# Designing a nanobody against a DUF1127 protein

The target is a small DUF1127 domain-containing protein from Harenicola maris, or possibly one domain of it. Its site is largely helical and mixes nonpolar side chains with acidic ones.

Target sequence: MANAFALDRIAPGYTDKFQRAFARYQANRELKKAYRATLNELQELSNRELSDLGMHRSNLRSIAYQAVYHAG

Starting nanobody: QVQLVESGGGLVQAGGSLRLSCAASERTVGIPFMGWFRQAPGKEREFVAAILLILGTTDYADSVKGRFTISRDNNKNTISLQMNSLKPEDTAVYYCAARNSYRGRRGLERYDHWGQGTQVTVSS

Backbone model:
Amino acid sequence: MANAFALDRIAPGYTDKFQRAFARYQANRELKKAYRATLNELQELSNRELSDLGMHRSNLRSIAYQAVYHAG
Amino acid sequence: QVQLVESGGGLVQAGGSLRLSCAASERTVGIPFMGWFRQAPGKEREFVAAILLILGTTDYADSVKGRFTISRDNNKNTISLQMNSLKPEDTAVYYCAARNSYRGRRGLERYDHWGQGTQVTVSS
């Protein structure tokens, strides 16, 4: 990534396109990190802890996905 | 980092009601819990209420059960605390808080992000 561009010499229209695509890529990457972190944490909870939250071990992937990709 | 801003505090007569709101920054993605704590003069900060954001499950301190209701605004990163049947003992600074972990219960040490607080004063 870092060695792909000499940005000071690229026409503004191409720079804008790249910046938007990179921002979308970064946003998607951050969501994947958040999903993995959320899922890992939920998987570390005991069955009792999950039950107290209204969760089941079989639903953790769905819950983590909803918590991250469908939040607000 | 998430930023929390409380509003809705004020002066109210005993038996009255107030609604507190807490607006979170755009970073509520993946936050498990938001909630309310309060601190009266000369006392330690104490748990009031919390909501599990993904499922809406609520938890309340015994002293406020049946009188206070925590809720989430689904179209915004906002939680609210509806406080009914207010008593002079409810007088305190109310703090909004957010917790980045699903593990644990009410302990204030579990909450990573705090607002600046809003004063609620209940007169006799």

Every structure and outcome here comes from a model's prediction, and nothing is measured in the laboratory. Numbering runs sequentially along each chain, without an antibody scheme. Changes are always in the nanobody, and each variant is compared with the parent, the best design so far, which stays in place unless a variant is said to replace it.

## CDR3 and the surface around target L53

Problem: Nanobody L52 rests on target L53. Y102 lies against target T38, E41, L42, L53 and M55, and its backbone hydrogen-bonds to E41. What does L52I/Y102F do?

Solution: Predicted affinity decreases sharply, and the model cannot place the nanobody reliably. Either the altered branching at 52 or the missing hydroxyl at 102 could be responsible.

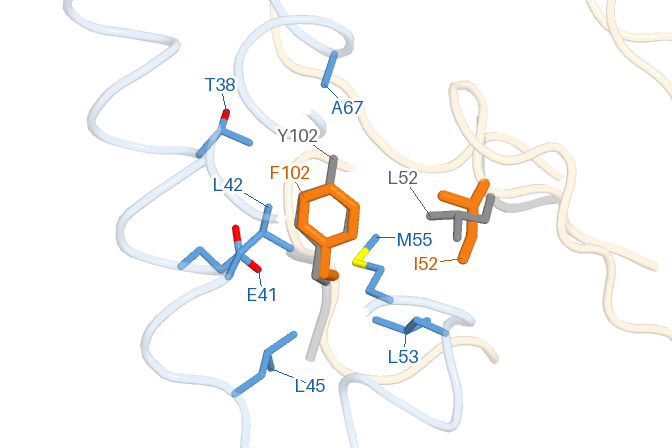
L52I/Y102F near target T38, E41, L42, L53 and M55, with old side chains gray, new ones orange and target residues blue. Dashes in these pictures mark polar contacts in a single prediction; only those that persist from model to model count as bonds in the text.

Problem: Nanobody R105 lies against target D52 and forms a salt bridge with it. What if it changes along with the tyrosine, in Y102G/R105F?

Solution: The modelled interaction gets much weaker, with no dependable pose. Glycine leaves no side chain to cover the nonpolar patch, and phenylalanine cannot pair with a carboxylate, so both may contribute.

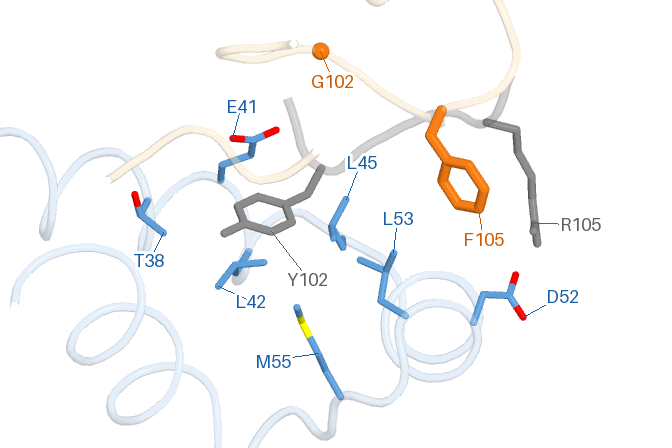
Y102G/R105F laid onto the parent's pose, near target E41, L42, D52 and L53.

Problem: Nanobody F33 also leans on target L53. How does F33L/R105K fare, keeping one position nonpolar and the D52 partner positive?

Solution: It is predicted to impair binding, and its placement is uncertain. Shape may matter as well as chemical class: leucine lacks the flat ring, and lysine is shorter than arginine.

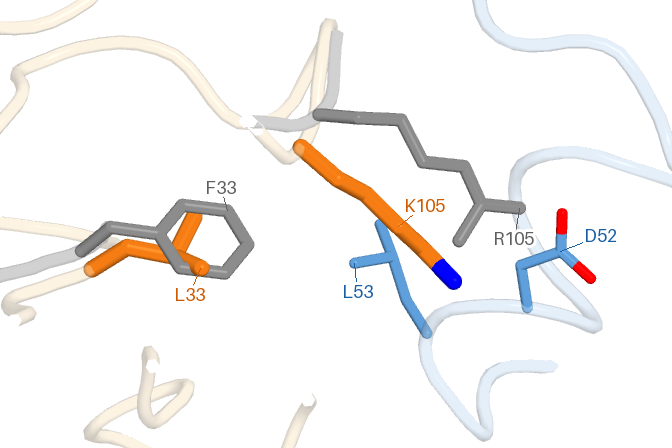
F33L/R105K beside target D52 and L53.

Problem: Nanobody S101 hydrogen-bonds to target E41, while R105 pairs with target D52. What follows from S101N/R105Y?

Solution: This variant is less likely to bind, by the model, which settles on no pose. Both new residues can donate hydrogen bonds, but tyrosine cannot supply the charge, a possible cause.

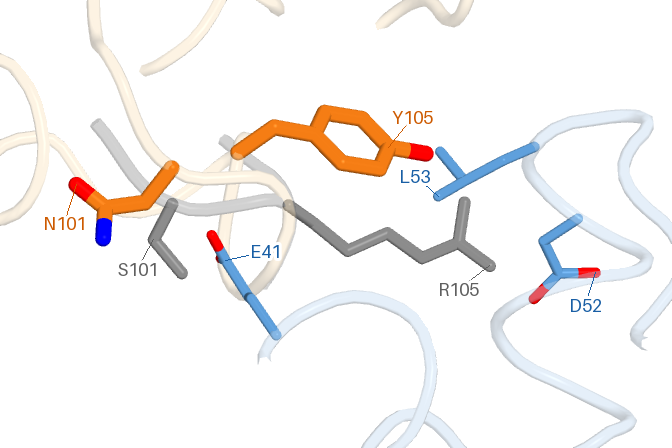
S101N/R105Y beside target E41, D52 and L53.

Problem: The backbone of nanobody G30 hydrogen-bonds to that of target A67, and Y102 covers the patch beside target E41. What about G30L/Y102E?

Solution: The pair is predicted to be strongly deleterious, and no trustworthy complex emerges. A carboxylate among nonpolar residues and next to E41 is plausibly costly, though leucine's share is unknown.

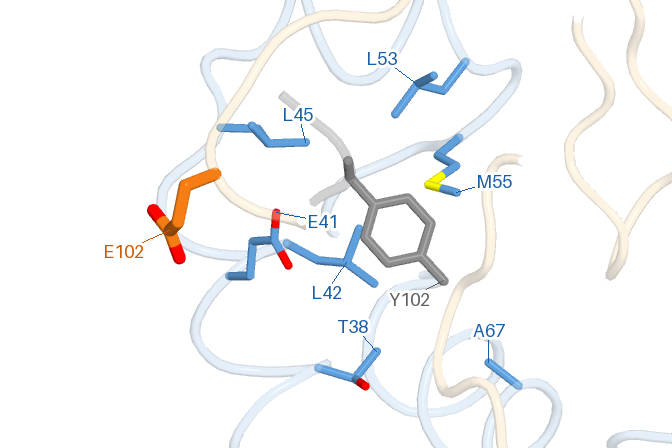
Y102E laid onto the parent's pose, near target T38, E41, L42 and L53.

## CDR2 and its neighbours around target L53 and I63

Problem: Nanobody V29 touches target V68, and nanobody L55 touches target M55. What is the effect of V29I/L55N?

Solution: It is predicted to improve binding and becomes the parent. I29 only grazes V68, while nanobody N55 and T57 now both hydrogen-bond to the backbone of target L53. These polar contacts may outweigh the lost packing, although neither change is tested alone.

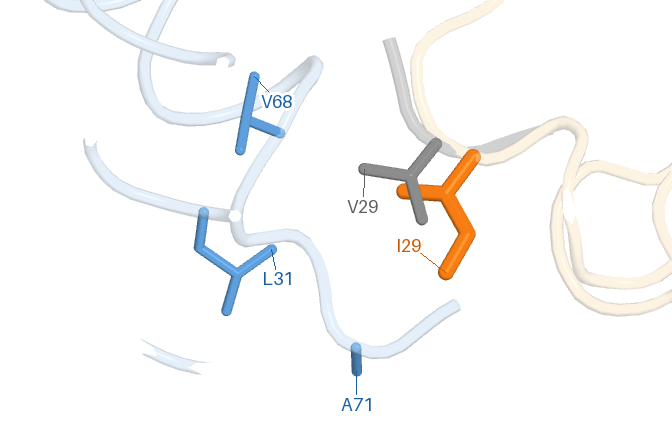
V29I near target L31, V68 and A71.

Problem: Nanobody I54 sits against target I63, Q66 and A67, and F33 against target L53. How does the model judge F33L/I54L?

Solution: Binding becomes far less likely, by the model, and the pose is unresolved. Leucine branches farther from the backbone than isoleucine and may fit this helix poorly, but the ring at 33 is also gone.

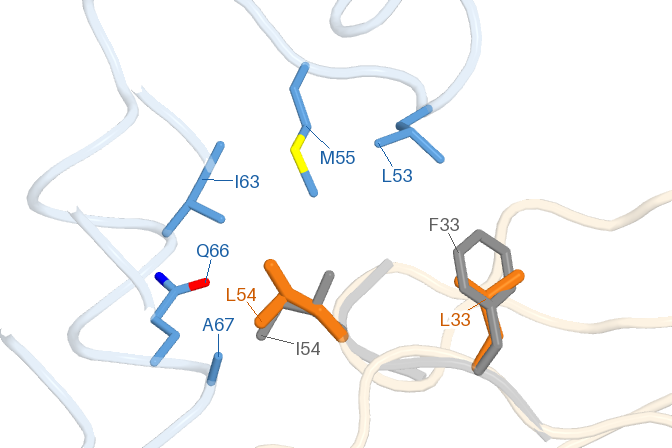
F33L/I54L near target L53, I63, Q66 and A67.

Problem: S101T/Y102I puts branched side chains in place of the serine bonded to target E41 and the tyrosine spanning T38 to M55. What happens?

Solution: Predicted affinity decreases. T101 scarcely reaches E41. I102 keeps the backbone bond and meets target E41, L42 and L45, but misses T38, L53 and M55. Nanobody R27 gains contact with target A71, and R105 with target D52, apparently too little to offset these losses.

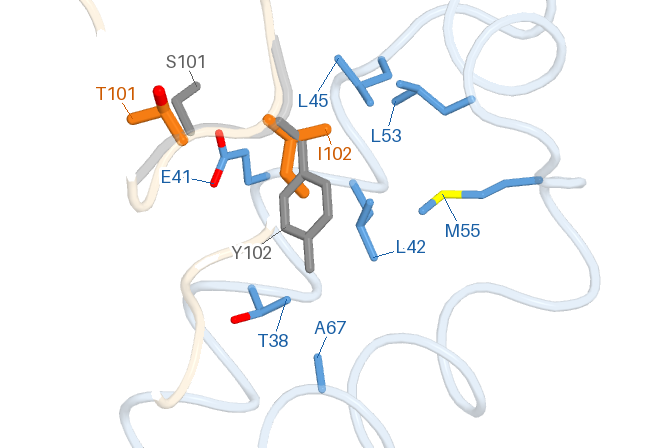
S101T/Y102I near target T38, E41, L42, L45 and L53.

Problem: Nanobody I54 contacts target I63, Q66 and A67, while T57 rests on target L53 and bonds to its backbone. Where does I54V/T57V lead?

Solution: The modelled interaction gets stronger, and this variant is the new parent. V54 keeps the same partners, V57 only brushes target D52, L53 and G54, and framework N77 reaches target G72. A smaller residue at 54 may let the nanobody settle differently, but the contacts give no clear explanation.

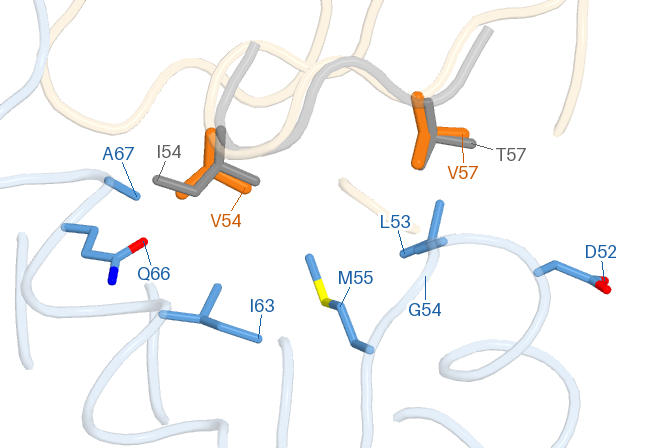
I54V/T57V near target L53, G54, I63, Q66 and A67.

Problem: Nanobody N55 bonds to the backbone of target L53, and Y102 still covers its patch. What does N55L/Y102F do?

Solution: It is predicted to be deleterious. F102 retains all the tyrosine's contacts, whereas L55 trades the hydrogen bond for contact with target M55, and nanobody N77 leaves target G72. The lost bond is the likelier cause, without clearing phenylalanine.

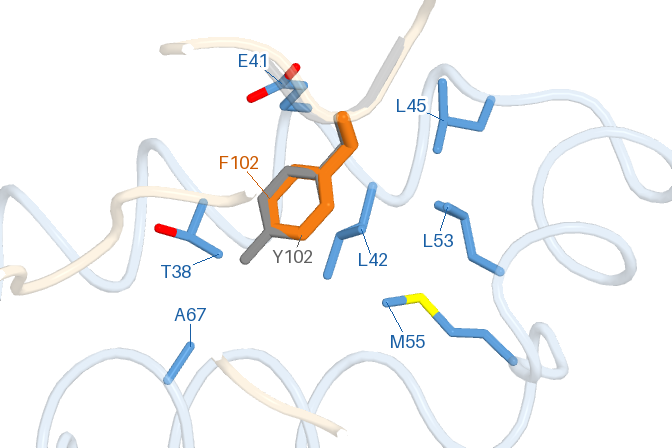
Y102F near target T38, E41, L42, L53 and M55.

## CDR1, the target's C-terminus and the adjoining loops

Problem: Nanobody T28 skims target A71 and G72, and D112 has no lasting target contact. What comes of T28L/D112Q?

Solution: The pair is predicted to be neutral. L28 skims A71, Q112 stays clear, and the nanobody's N77 contact goes. Neither position seems to bear much load in this parent.

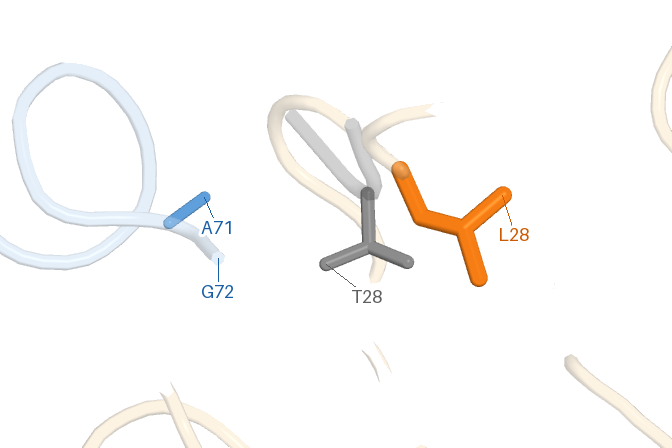
T28L beside target A71 and G72.

Problem: Nanobody F33 and N55 both engage target L53, through its side chain and backbone respectively. How does F33L/N55E fare?

Solution: Predicted affinity decreases steeply, and the model finds no convincing arrangement. Glutamate's side chain cannot donate a hydrogen bond as asparagine's does, and it adds negative charge near an acidic surface. F33L may contribute too.

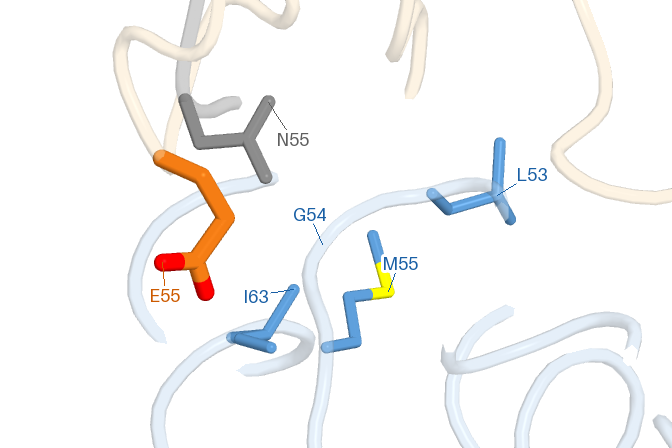
N55E near target L53, G54, M55 and I63.

Problem: Nanobody N100 lightly touches target E41, as T28 does target A71 and G72. What about T28L/N100E?

Solution: Predicted affinity is essentially unchanged. L28 and E100 make only glancing contact with A71 and E41, and nanobody N77 loses target G72. The two glutamates may be too loosely associated to repel much.

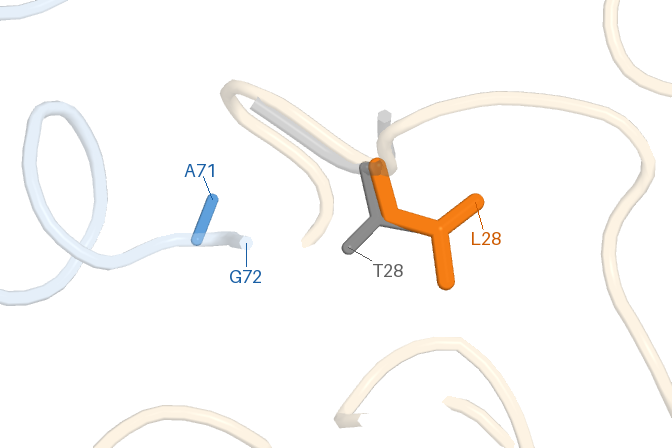
T28L next to target A71 and G72.

Problem: In this parent, nanobody G30 only brushes target T38, A67 and V68, and T28 the target's last residues. What do the rings of T28Y/G30H bring?

Solution: The modelled interaction stays about the same. H30 lies against A67 and V68 and bonds to the A67 backbone, while Y28 grazes target L31. Nanobody I29 loses L31 and N77 loses target G72, so gains and losses may cancel. Position 30 evidently has room for a side chain.

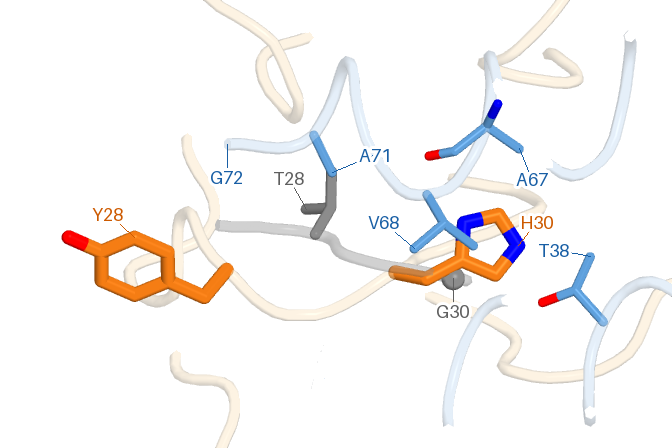
T28Y/G30H near target T38, A67, V68, A71 and G72.

Problem: Nanobody I29 now rests on target L31 and V68, and S101 bonds to target E41. What is the result of I29Q/S101R?

Solution: By the model, binding is about as likely as before. Q29 just reaches target A67 and V68, R101 lies against E41 without the hydrogen bond, and nanobody V57 gains contact with target L53. Both positions seem tolerant, unless opposing effects cancel.

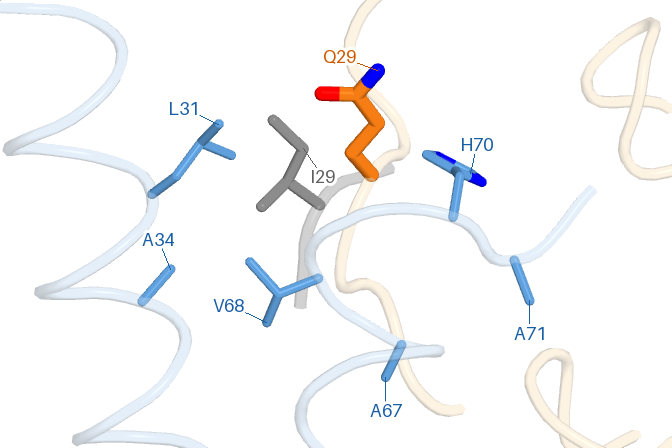
I29Q near target L31, A67, V68 and A71.

Problem: Neither L108 nor D112, both in CDR3, holds a steady contact with the target. What does L108P/D112Q do?

Solution: It is predicted to be beneficial and takes over as parent. Both new residues remain off the target, while nanobody T28 gains a bond to the backbone of target G72 and I29 leaves target L31. Proline may restrain the loop, and glutamine removes a negative charge from a binder facing an acidic site. D112Q was in a neutral pair earlier, which hints at proline without isolating it.

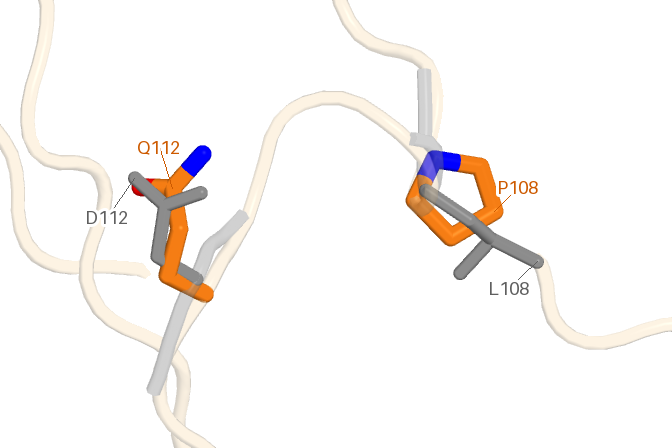
L108P/D112Q, with no target residue close enough to be drawn.

## The CDR2 and CDR3 contacts with the target's helices

Problem: Nanobody V54 meets target I63, Q66 and A67, and N55 bonds to the target L53 backbone. What if V54I/N55L restores the starting residues?

Solution: The modelled interaction gets weaker. I54 keeps the same partners, but L55 again swaps the hydrogen bond for contact with target M55. Nanobody T28 and N75 lose their bonds to target G72, and I29 leaves target A71. This suggests that CDR2 influences how the whole nanobody sits.

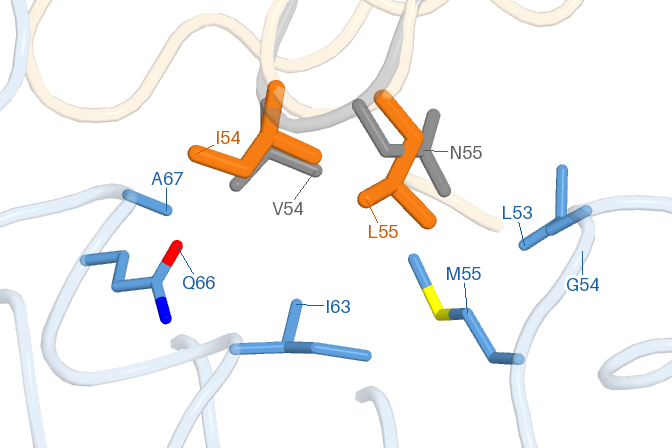
V54I/N55L near target L53, M55, I63, Q66 and A67.

Problem: N55T/Y102Q puts other polar residues at the bond to target L53 and on the patch around target L42. How does it fare?

Solution: It is predicted to impair binding severely, leaving no reliable pose. Threonine may be too short to reach the backbone, and glutamine offers little nonpolar surface in place of a ring.

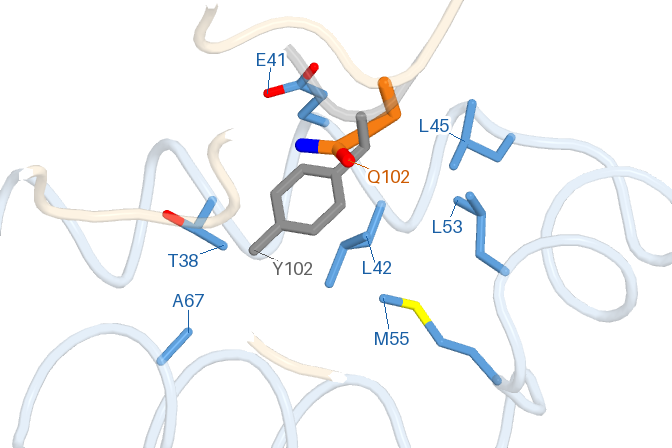
Y102Q near target T38, E41, L42, L53 and M55.

Problem: Nanobody R103 bonds to the backbone of target E44, lies on L45 and forms a salt bridge with E49. F33 touches target L53. What does F33V/R103K do?

Solution: Predicted affinity decreases. V33 has no stable target contact. K103 keeps L45 and makes a backbone bond to target E41, but loses E44 and E49. Nanobody I29 shifts from target A71 to L31 and V68, while T28 and N77 lose contacts with target G72. Both shorter side chains probably lack the necessary reach.

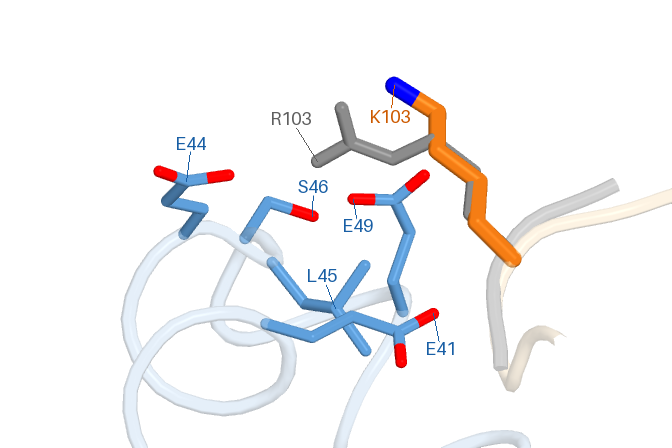
R103K near target E41, E44, L45 and E49.

## What this target wants

The best design carries V29I/I54V/L55N/T57V/L108P/D112Q. It is predicted to bind far better than the start, with a confidently modelled interface.

Final nanobody: QVQLVESGGGLVQAGGSLRLSCAASERTIGIPFMGWFRQAPGKEREFVAAILLVNGVTDYADSVKGRFTISRDNNKNTISLQMNSLKPEDTAVYYCAARNSYRGRRGPERYQHWGQGTQVTVSS

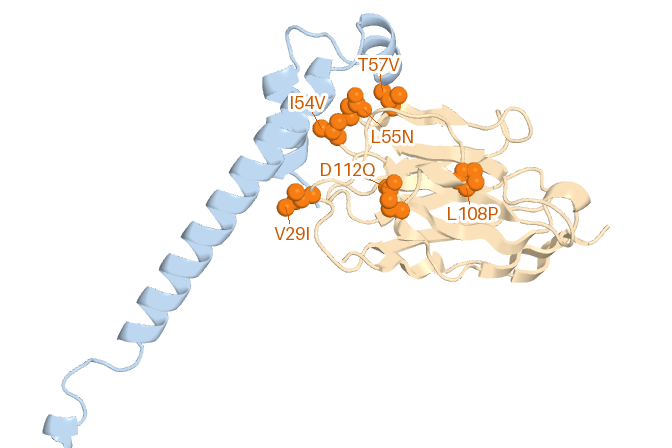
The final complex, with the target pale blue, the nanobody pale orange and side chains that differ from the start as orange spheres.

Because changes always come in pairs, preferences at single positions are inferences. The predictions favor a nonpolar centre, with nanobody F33, L52 and V57 around target L53, and Y102 spanning target T38, E41, L42, L53 and M55. In CDR2 they favor a compact valine at 54 against target I63, Q66 and A67, and asparagine at 55 bonding to the L53 backbone.

At the acidic edge they favor R103, which reaches target E49. R105 is also worth keeping, since its replacements all occur in variants with weaker predicted binding, although its D52 salt bridge is not among the final contacts. Nanobody S101 bonds to target E41 but appears more adaptable, as do positions 28 to 30. CDR1 and framework N75 and N77 hold the target's C-terminus, while P108 and Q112 are favored together without touching the target.

The predictions argue against shrinking the ring at 33, giving up the amide at 55, shortening R103, or replacing Y102, especially with glycine, glutamate or glutamine.